Interviewer: This site on the terminal repeat-encoded protein mixes oily side chains with lysines, aspartates and exposed backbone. How does an antibody Fv cover the greasy parts while satisfying the polar ones?

The target sequence: MFYKSKWIKLKTLVLSLILMMQNDKDRSTHVKIGEIVALESILSKMDEYDGGNDFQNLKYEEHKNRINKKGN

The starting Fv: VH: QVQLQQSGAELSKPGASVKMSCKASGYTFSVDAFHWIKQRPGQGLEWIGYILLGNGDTEYNQNFKDKATLTADKSSSTAYMELSSLTSEDSAVYYCARTHPPETYWGQGTTLTVSS VL: DIQLTQSPSSLAVSAGDNVTMSCKSSQSVYDSFVGLEYLAWYQQKPGQSPKLLIYWASNRASGVPDRFTGSGSGTDFTLTISRVQVEDLAIYYCHQSNGPHTFGGGTKLEIK

Here is the predicted structure of the unmutated complex.
Amino acid sequence: MFYKSKWIKLKTLVLSLILMMQNDKDRSTHVKIGEIVALESILSKMDEYDGGNDFQNLKYEEHKNRINKKGN
Amino acid sequence: QVQLQQSGAELSKPGASVKMSCKASGYTFSVDAFHWIKQRPGQGLEWIGYILLGNGDTEYNQNFKDKATLTADKSSSTAYMELSSLTSEDSAVYYCARTHPPETYWGQGTTLTVSS
Amino acid sequence: DIQLTQSPSSLAVSAGDNVTMSCKSSQSVYDSFVGLEYLAWYQQKPGQSPKLLIYWASNRASGVPDRFTGSGSGTDFTLTISRVQVEDLAIYYCHQSNGPHTFGGGTKLEIK
């Protein structure tokens, strides 16, 4: 995506990959889980550098989605 | 579901300024970009610029640098565009579009009419 | 800036036909830093806002039917619509975001 900041480009890519992998319901999953955890660790470090809350917001949405599925 | 709600239609006089808004529902990432796009009647799409909600960074199309000013209020998840020194050439539908990675969502548009 | 040229400017087909439209860029839309083609396709139905169909040249957006296929790389891109339906009546725009954003002039699809 067009941004002057390479930091914003890279953070956007990391978020995009996590969200794409989370929404892929493919059941062959051990490598996928490892990739998501690695990408989430990078996102958490990026938040430390830029003062962002993107990892927390991502986890909040995951928790909210689990509650909605249980609530049927 | 991410939704964008734009402010209502505007009727303005030449030489005036107008400020329109775009409110996102749901949470946003710091990298979420709010874009503004102009579409004149019967014509294509022109990108005006973007603002990042998280830090307020902006980029403008060169053709709109002296026309448009983009701002945002992070606490209300609202982006704003001010158009200055209005002429009849500014009459158009103005869309906001939000990049919520990897996808982009569009508001309903705000119609601006500049009466001569 | 990167200019996008779409062809044809308009076409009319019967429901059930397959259609193909082209988008050519004046420069590469491939970003070597992230390794992606920043080429998208939008659908604008009469009286509506544009809707994202395809991002990164070939990825379908959420809720887009699989009869919409994006392909291409570098400077040459194609949108294909299989078994066109009446509700596909729209103008289709390509869009690049490898530089300051630009849109193609559009391809108008009409159903006979």

Designer: The structures and binding effects here are all computed, not measured, and may be mistaken. HC and LC mark the binder's heavy and light chains, and unmarked residues are the target's. Numbering is sequential along each chain.

Interviewer: HC Phe29 touches Leu15, Leu19, Asp54 and Leu58, HC Ser30 hydrogen-bonds to Lys11 and Asp54, and HC Asp57 has no stable partner. With HC Phe29Pro + Ser30Trp + Asp57Glu, should we expect improvement?

Designer: Yes, improvement is expected, and all three carry forward. HC Trp30 lies against Ile8, Asp50 and Gly52, HC Glu57 reaches Lys4, and HC Pro29 gives up the leucines. New hydrogen bonds join the HC Val31 backbone to Asp54 and HC Tyr50 to the Lys4 backbone. No single mutation can take the credit.

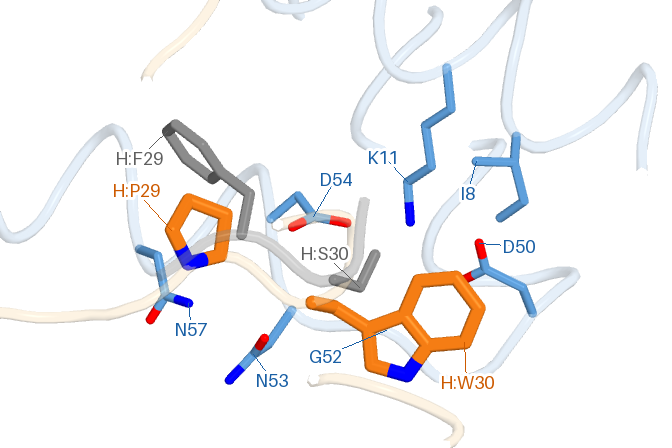
HC Ser30Trp + Phe29Pro near Ile8, Asp50 and Asp54, with old side chains gray, new ones orange and target residues blue. In every panel, a dashed line is a polar contact in that particular model; a bond that most other predictions lack is treated as absent in the text.

Interviewer: LC Trp56 rests on Ser16 and Met20. Is binding diminished with LC Trp56Leu?

Designer: Yes, predicted binding falls sharply, and no reliable bound arrangement emerges. This stretch of helix may need a broad aromatic face, which leucine lacks.

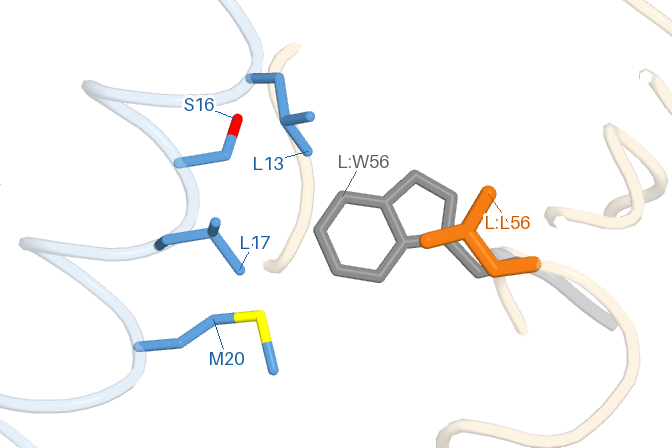
LC Trp56Leu, overlaid on the earlier pose, beside Ser16 and Met20.

Interviewer: HC Tyr27 now has no lasting contact, HC Leu52 touches Ile8, and HC Thr58 grazes Lys4. Would you expect HC Tyr27Asn + Leu52Ile + Thr58Asn to help?

Designer: Yes, it is predicted to help, and becomes the best design so far. HC Ile52 meets both Tyr3 and Ile8, while HC Asn27 and HC Asn58 only brush Asn57 and Lys4, respectively. HC Val31 regains Ile8, and HC Glu57 bonds to the Ser5 backbone. A closer fit around Ile8 may contribute.

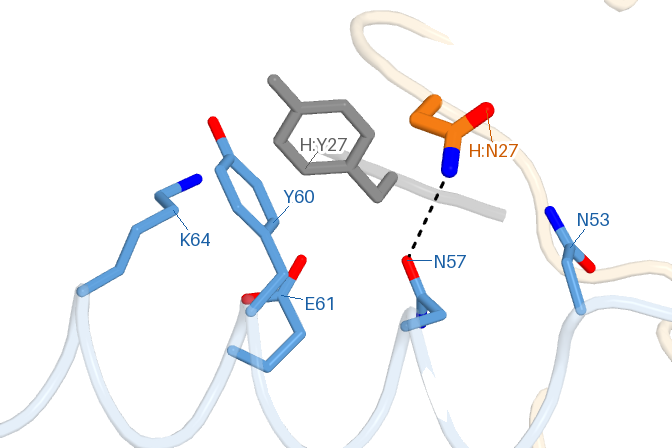
HC Tyr27Asn near Asn57, Tyr60 and Glu61.

Interviewer: LC Leu36 skims Leu13. I need something at least as good as the best design so far. Does LC Leu36Trp clear that bar?

Designer: Yes, it roughly matches it in prediction, but is not kept. The ring reaches Met20, and gains elsewhere at Trp7 and Tyr3 may be offset by losses at Met1, Lys4 and Lys6.

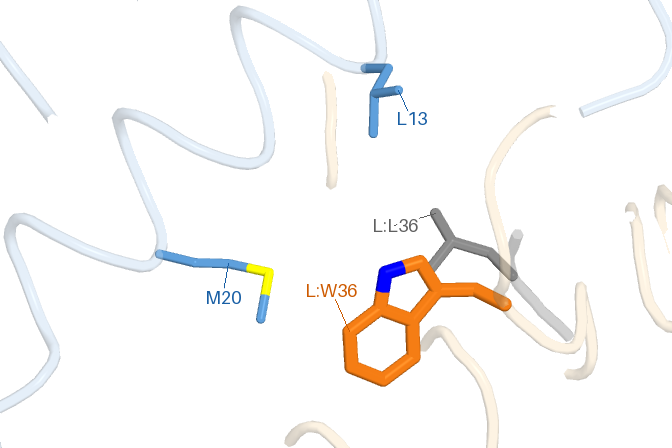
LC Leu36Trp with Leu13 and Met20.

Interviewer: LC Pro100 sits against Phe2. Should we expect LC Pro100Asp to improve the binder?

Designer: No, expect a decline. Aspartate hardly reaches Phe2, and HC Trp47 loses that ring too. A charge probably suits this nonpolar pocket poorly.

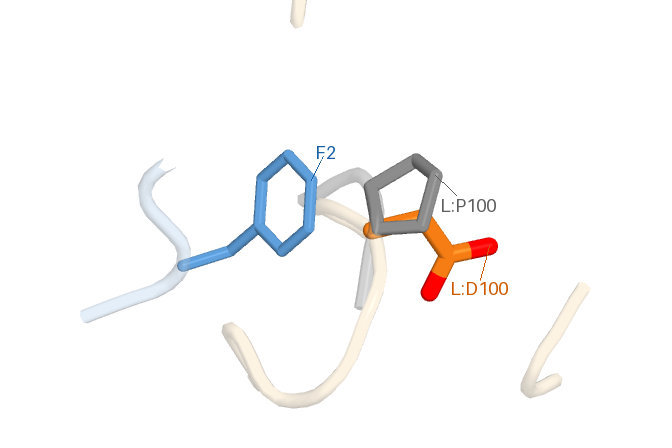
LC Pro100Asp beside Phe2.

Interviewer: HC Trp30 covers Ile8, Lys11, Asp50 and Gly52; HC Val31 touches Ile8, Lys11, Thr12 and Asp54; HC Glu59 meets Phe2 and Lys4. Does HC Trp30His + Val31Tyr + Glu59Arg diminish binding?

Designer: Yes, severely in the prediction, which yields no trustworthy complex. Lost surface, crowding by tyrosine or a positive charge near Lys4 could each be responsible.

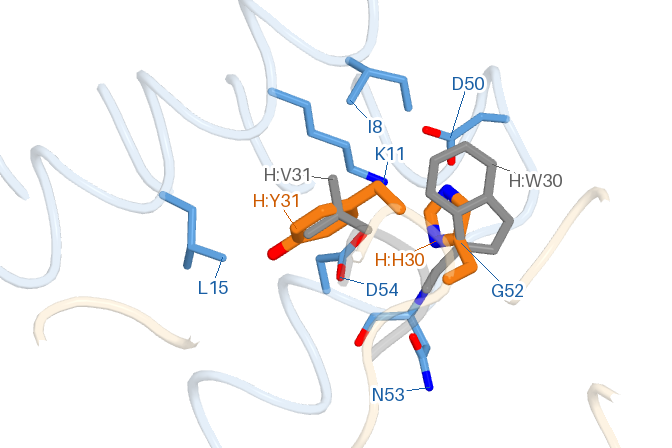
HC Val31Tyr + Trp30His, overlaid on the earlier pose, near Ile8, Lys11 and Asp54.

Interviewer: HC Val31 also hydrogen-bonds to Asp54 through its backbone. Would HC Val31Pro help engagement?

Designer: No, it is expected to hinder engagement greatly, and the binder's placement becomes uncertain. Proline has no amide hydrogen and restricts the backbone, so it may break that bond or distort the loop.

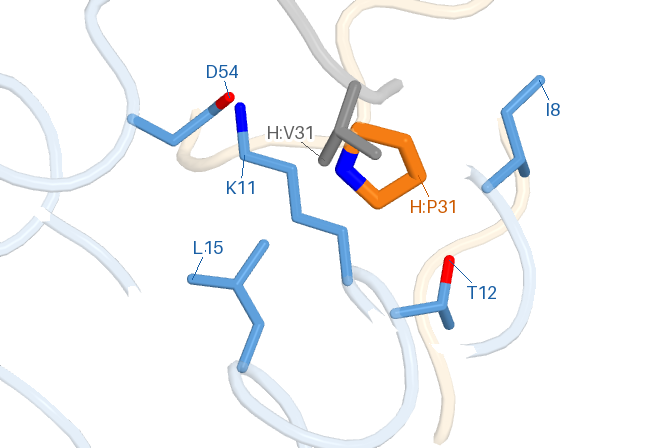
HC Val31Pro among Ile8, Lys11, Thr12 and Asp54.

Interviewer: Alongside those HC Val31 contacts, HC Glu57 hydrogen-bonds to Lys4 and Ser5, and LC Phe33 lies on Lys6 and Lys9. Does HC Val31Asp + HC Glu57Ser + LC Phe33Gly equal the best design so far?

Designer: No, this candidate is predicted to fall far short, with no dependable structure to inspect. Aspartate might repel Asp54, and the two shortened side chains might lose their partners, but those effects cannot be separated.

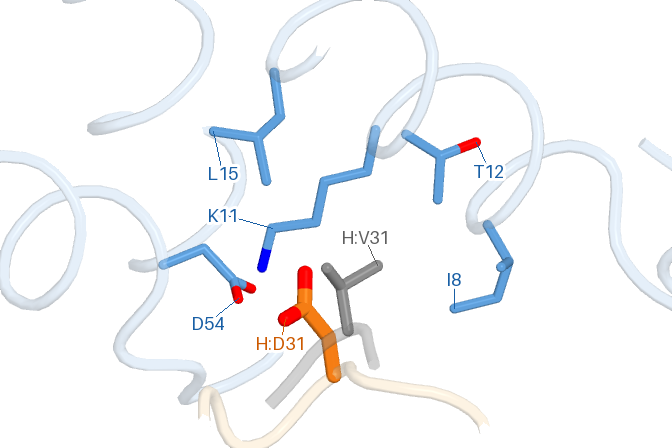
HC Val31Asp, overlaid on the earlier pose, near Ile8, Lys11 and Asp54.

Interviewer: HC Trp30 spans Ile8, Lys11, Asp50 and Gly52. If we introduce HC Trp30Thr, should the binder improve?

Designer: No, a decline is expected. Threonine keeps Gly52 and the backbone bonds to Asn53 and Asp54, and adds hydrogen bonds to Asn53. These apparently cannot replace the large ring's packing.

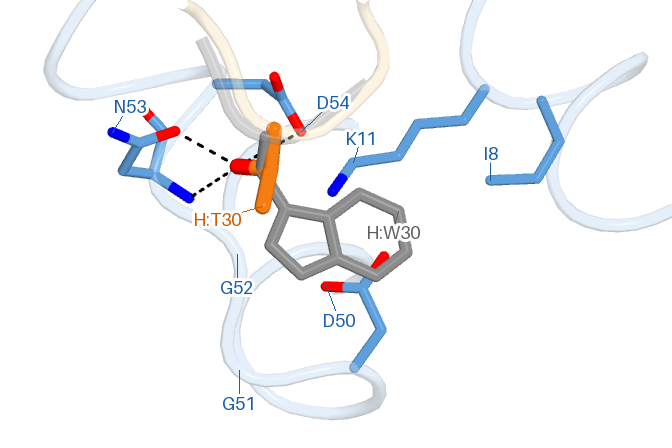
HC Trp30Thr with Ile8, Gly52 and Asn53.

Interviewer: LC Asn59 just brushes Met20. Is binding diminished with LC Asn59Ser?

Designer: No, modelled binding is about the same, and the mutation is not adopted. Serine makes no persistent contact, and HC Trp30 loses Lys11. The mutated position seems peripheral.

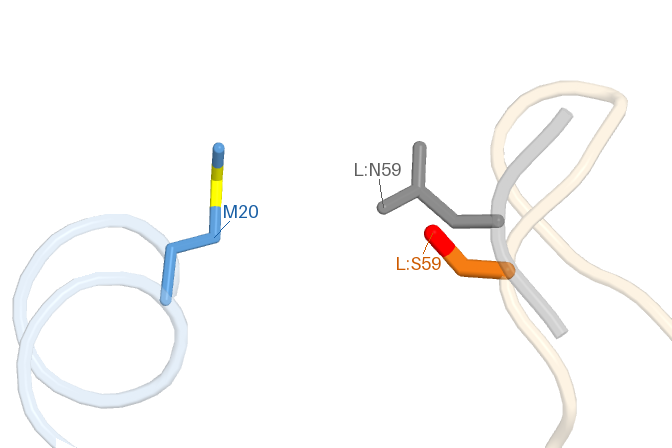
LC Asn59Ser near Met20.

Interviewer: HC Pro29 rests on the target's Asn57. Would the reversion HC Pro29Phe help?

Designer: No, predicted engagement seems unaffected, so proline stays. Phenylalanine adds Leu15, Asp54 and Leu58, and its neighbors bond to Asn57. However, HC Trp30 loses Lys11 and Asn53, and HC Val31 loses Ile8, so the loop appears to trade one grip for another.

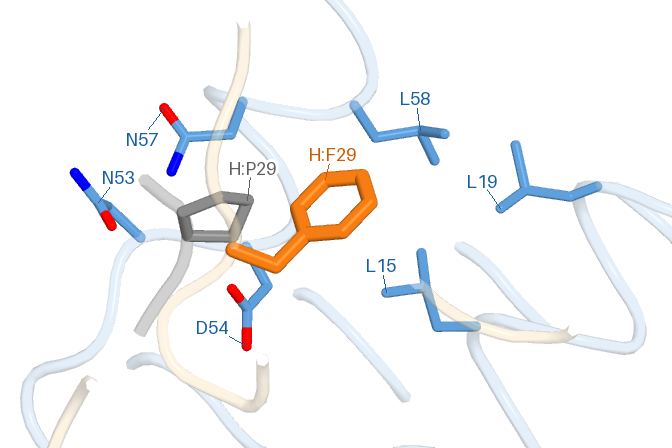
HC Pro29Phe with Leu15, Asp54, Asn57 and Leu58.

Interviewer: Again, HC Pro29 touches Asn57, HC Glu57 holds Lys4 and Ser5, and LC Phe33 covers Lys6 and Lys9. Is HC Pro29Leu + HC Glu57Met + LC Phe33Tyr at least as good?

Designer: No, its computed binding is far poorer. HC Leu29 reaches Leu15 and Asp54, and LC Tyr33 adds Leu10, but HC Met57 merely touches Ser5. Losing glutamate's hydrogen bonds is a plausible cause, though HC Trp30 and HC Val31 also shed contacts.

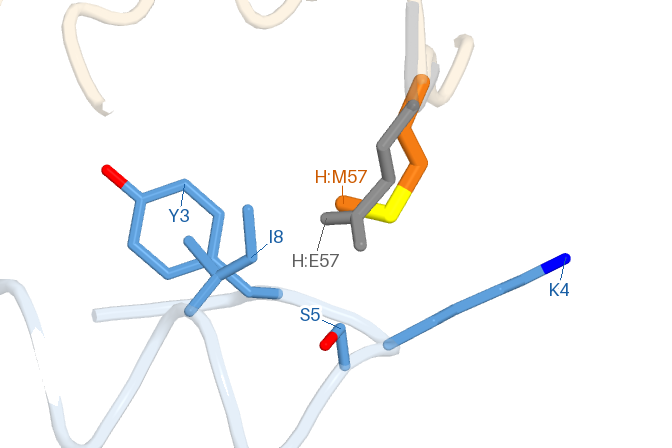
HC Glu57Met beside Lys4 and Ser5.

Interviewer: HC Tyr50 leans on Tyr3 and hydrogen-bonds to the Lys4 backbone. Should we expect a gain from HC Tyr50Phe?

Designer: No, expect a decline. The ring keeps Tyr3 and adds Phe2, but the hydrogen bond disappears, and LC Ser97 slips off Met1. Since only the hydroxyl is removed, its bond probably matters.

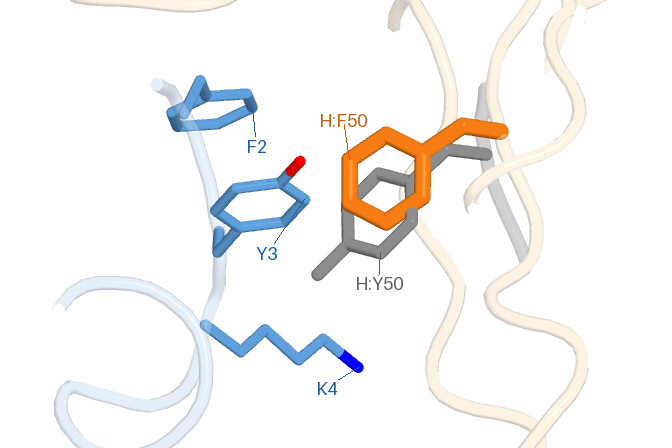
HC Tyr50Phe with Phe2, Tyr3 and Lys4.

Interviewer: HC Glu57 bonds to Lys4 and Ser5, LC Asp31 forms a salt bridge with Lys9, and LC Ser97 touches Met1 and pairs backbones with Phe2. Does HC Glu57Gln + LC Asp31Asn + LC Ser97Gly weaken binding?

Designer: Yes, the predicted loss is large, and no convincing complex forms. Neutralizing two acids near lysines may remove attraction, and glycine may loosen its loop, but the blame cannot be assigned.

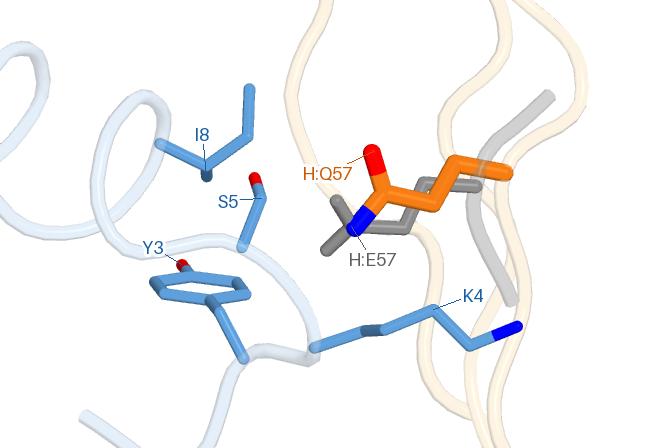
HC Glu57Gln, overlaid on the earlier pose, near Lys4 and Ser5.

Interviewer: LC Trp56 still lies against Ser16 and Met20. Would you expect LC Trp56Tyr to help?

Designer: Yes, it is predicted to help, and it is kept. Tyrosine preserves both contacts and hydrogen-bonds to Ser16, while HC Ala33 gains Tyr3 and HC Pro102 gains Leu19. Given leucine's result, the position seems to favor an aromatic ring, ideally with a polar tip.

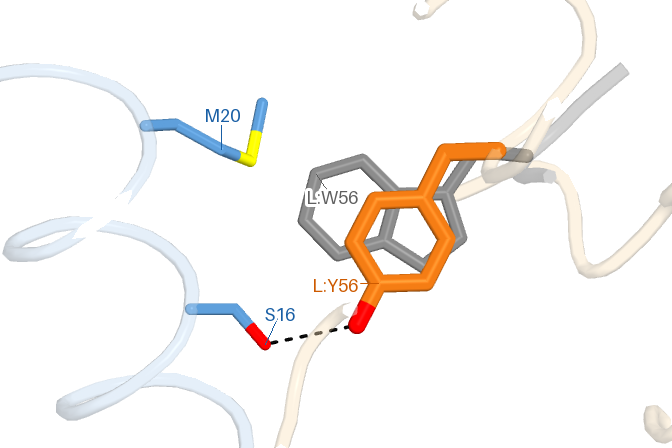
LC Trp56Tyr beside Ser16 and Met20.

Interviewer: Which candidate is best overall?

Designer: That one, carrying HC Tyr27Asn + Phe29Pro + Ser30Trp + Leu52Ile + Asp57Glu + Thr58Asn and LC Trp56Tyr. It is predicted to be far better than the start, with moderate confidence in its interface.

Its sequence: VH: QVQLQQSGAELSKPGASVKMSCKASGNTPWVDAFHWIKQRPGQGLEWIGYIILGNGENEYNQNFKDKATLTADKSSSTAYMELSSLTSEDSAVYYCARTHPPETYWGQGTTLTVSS VL: DIQLTQSPSSLAVSAGDNVTMSCKSSQSVYDSFVGLEYLAWYQQKPGQSPKLLIYYASNRASGVPDRFTGSGSGTDFTLTISRVQVEDLAIYYCHQSNGPHTFGGGTKLEIK

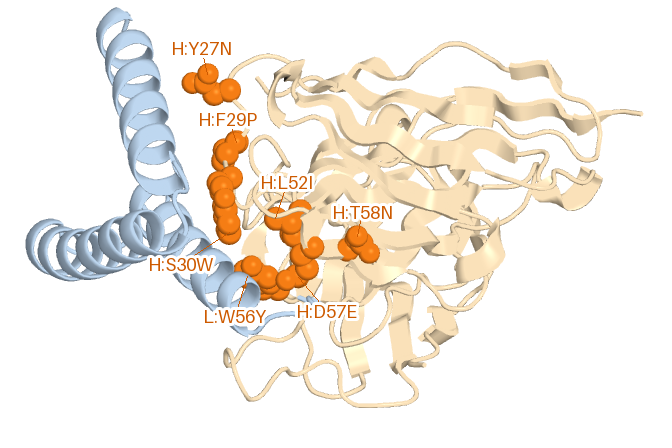
The final complex, with the target pale blue, the binder pale orange and side chains that differ from the start as orange spheres.

Interviewer: What does this target want from a binder?

Designer: The predictions favor nonpolar packing edged with well-placed hydrogen bonds. At the target's N-terminus, that means LC Pro100 and HC Trp47 around Phe2, and the HC Tyr50 hydroxyl on the Lys4 backbone. Between Ile8 and Asp54, they favor a large ring at HC 30 and valine, with its free backbone amide, at HC 31. Against Ser16 and Met20, they prefer tyrosine at LC 56. Acids at HC 57 and LC 31 also look useful, though that evidence comes only from combined mutations.

They argue against aspartate beside Phe2, proline at HC 31, removing the HC 50 hydroxyl, and giving up the ring at HC 30 or LC 56. Added bulk at HC 29 or LC 36 brings new contacts but no expected benefit.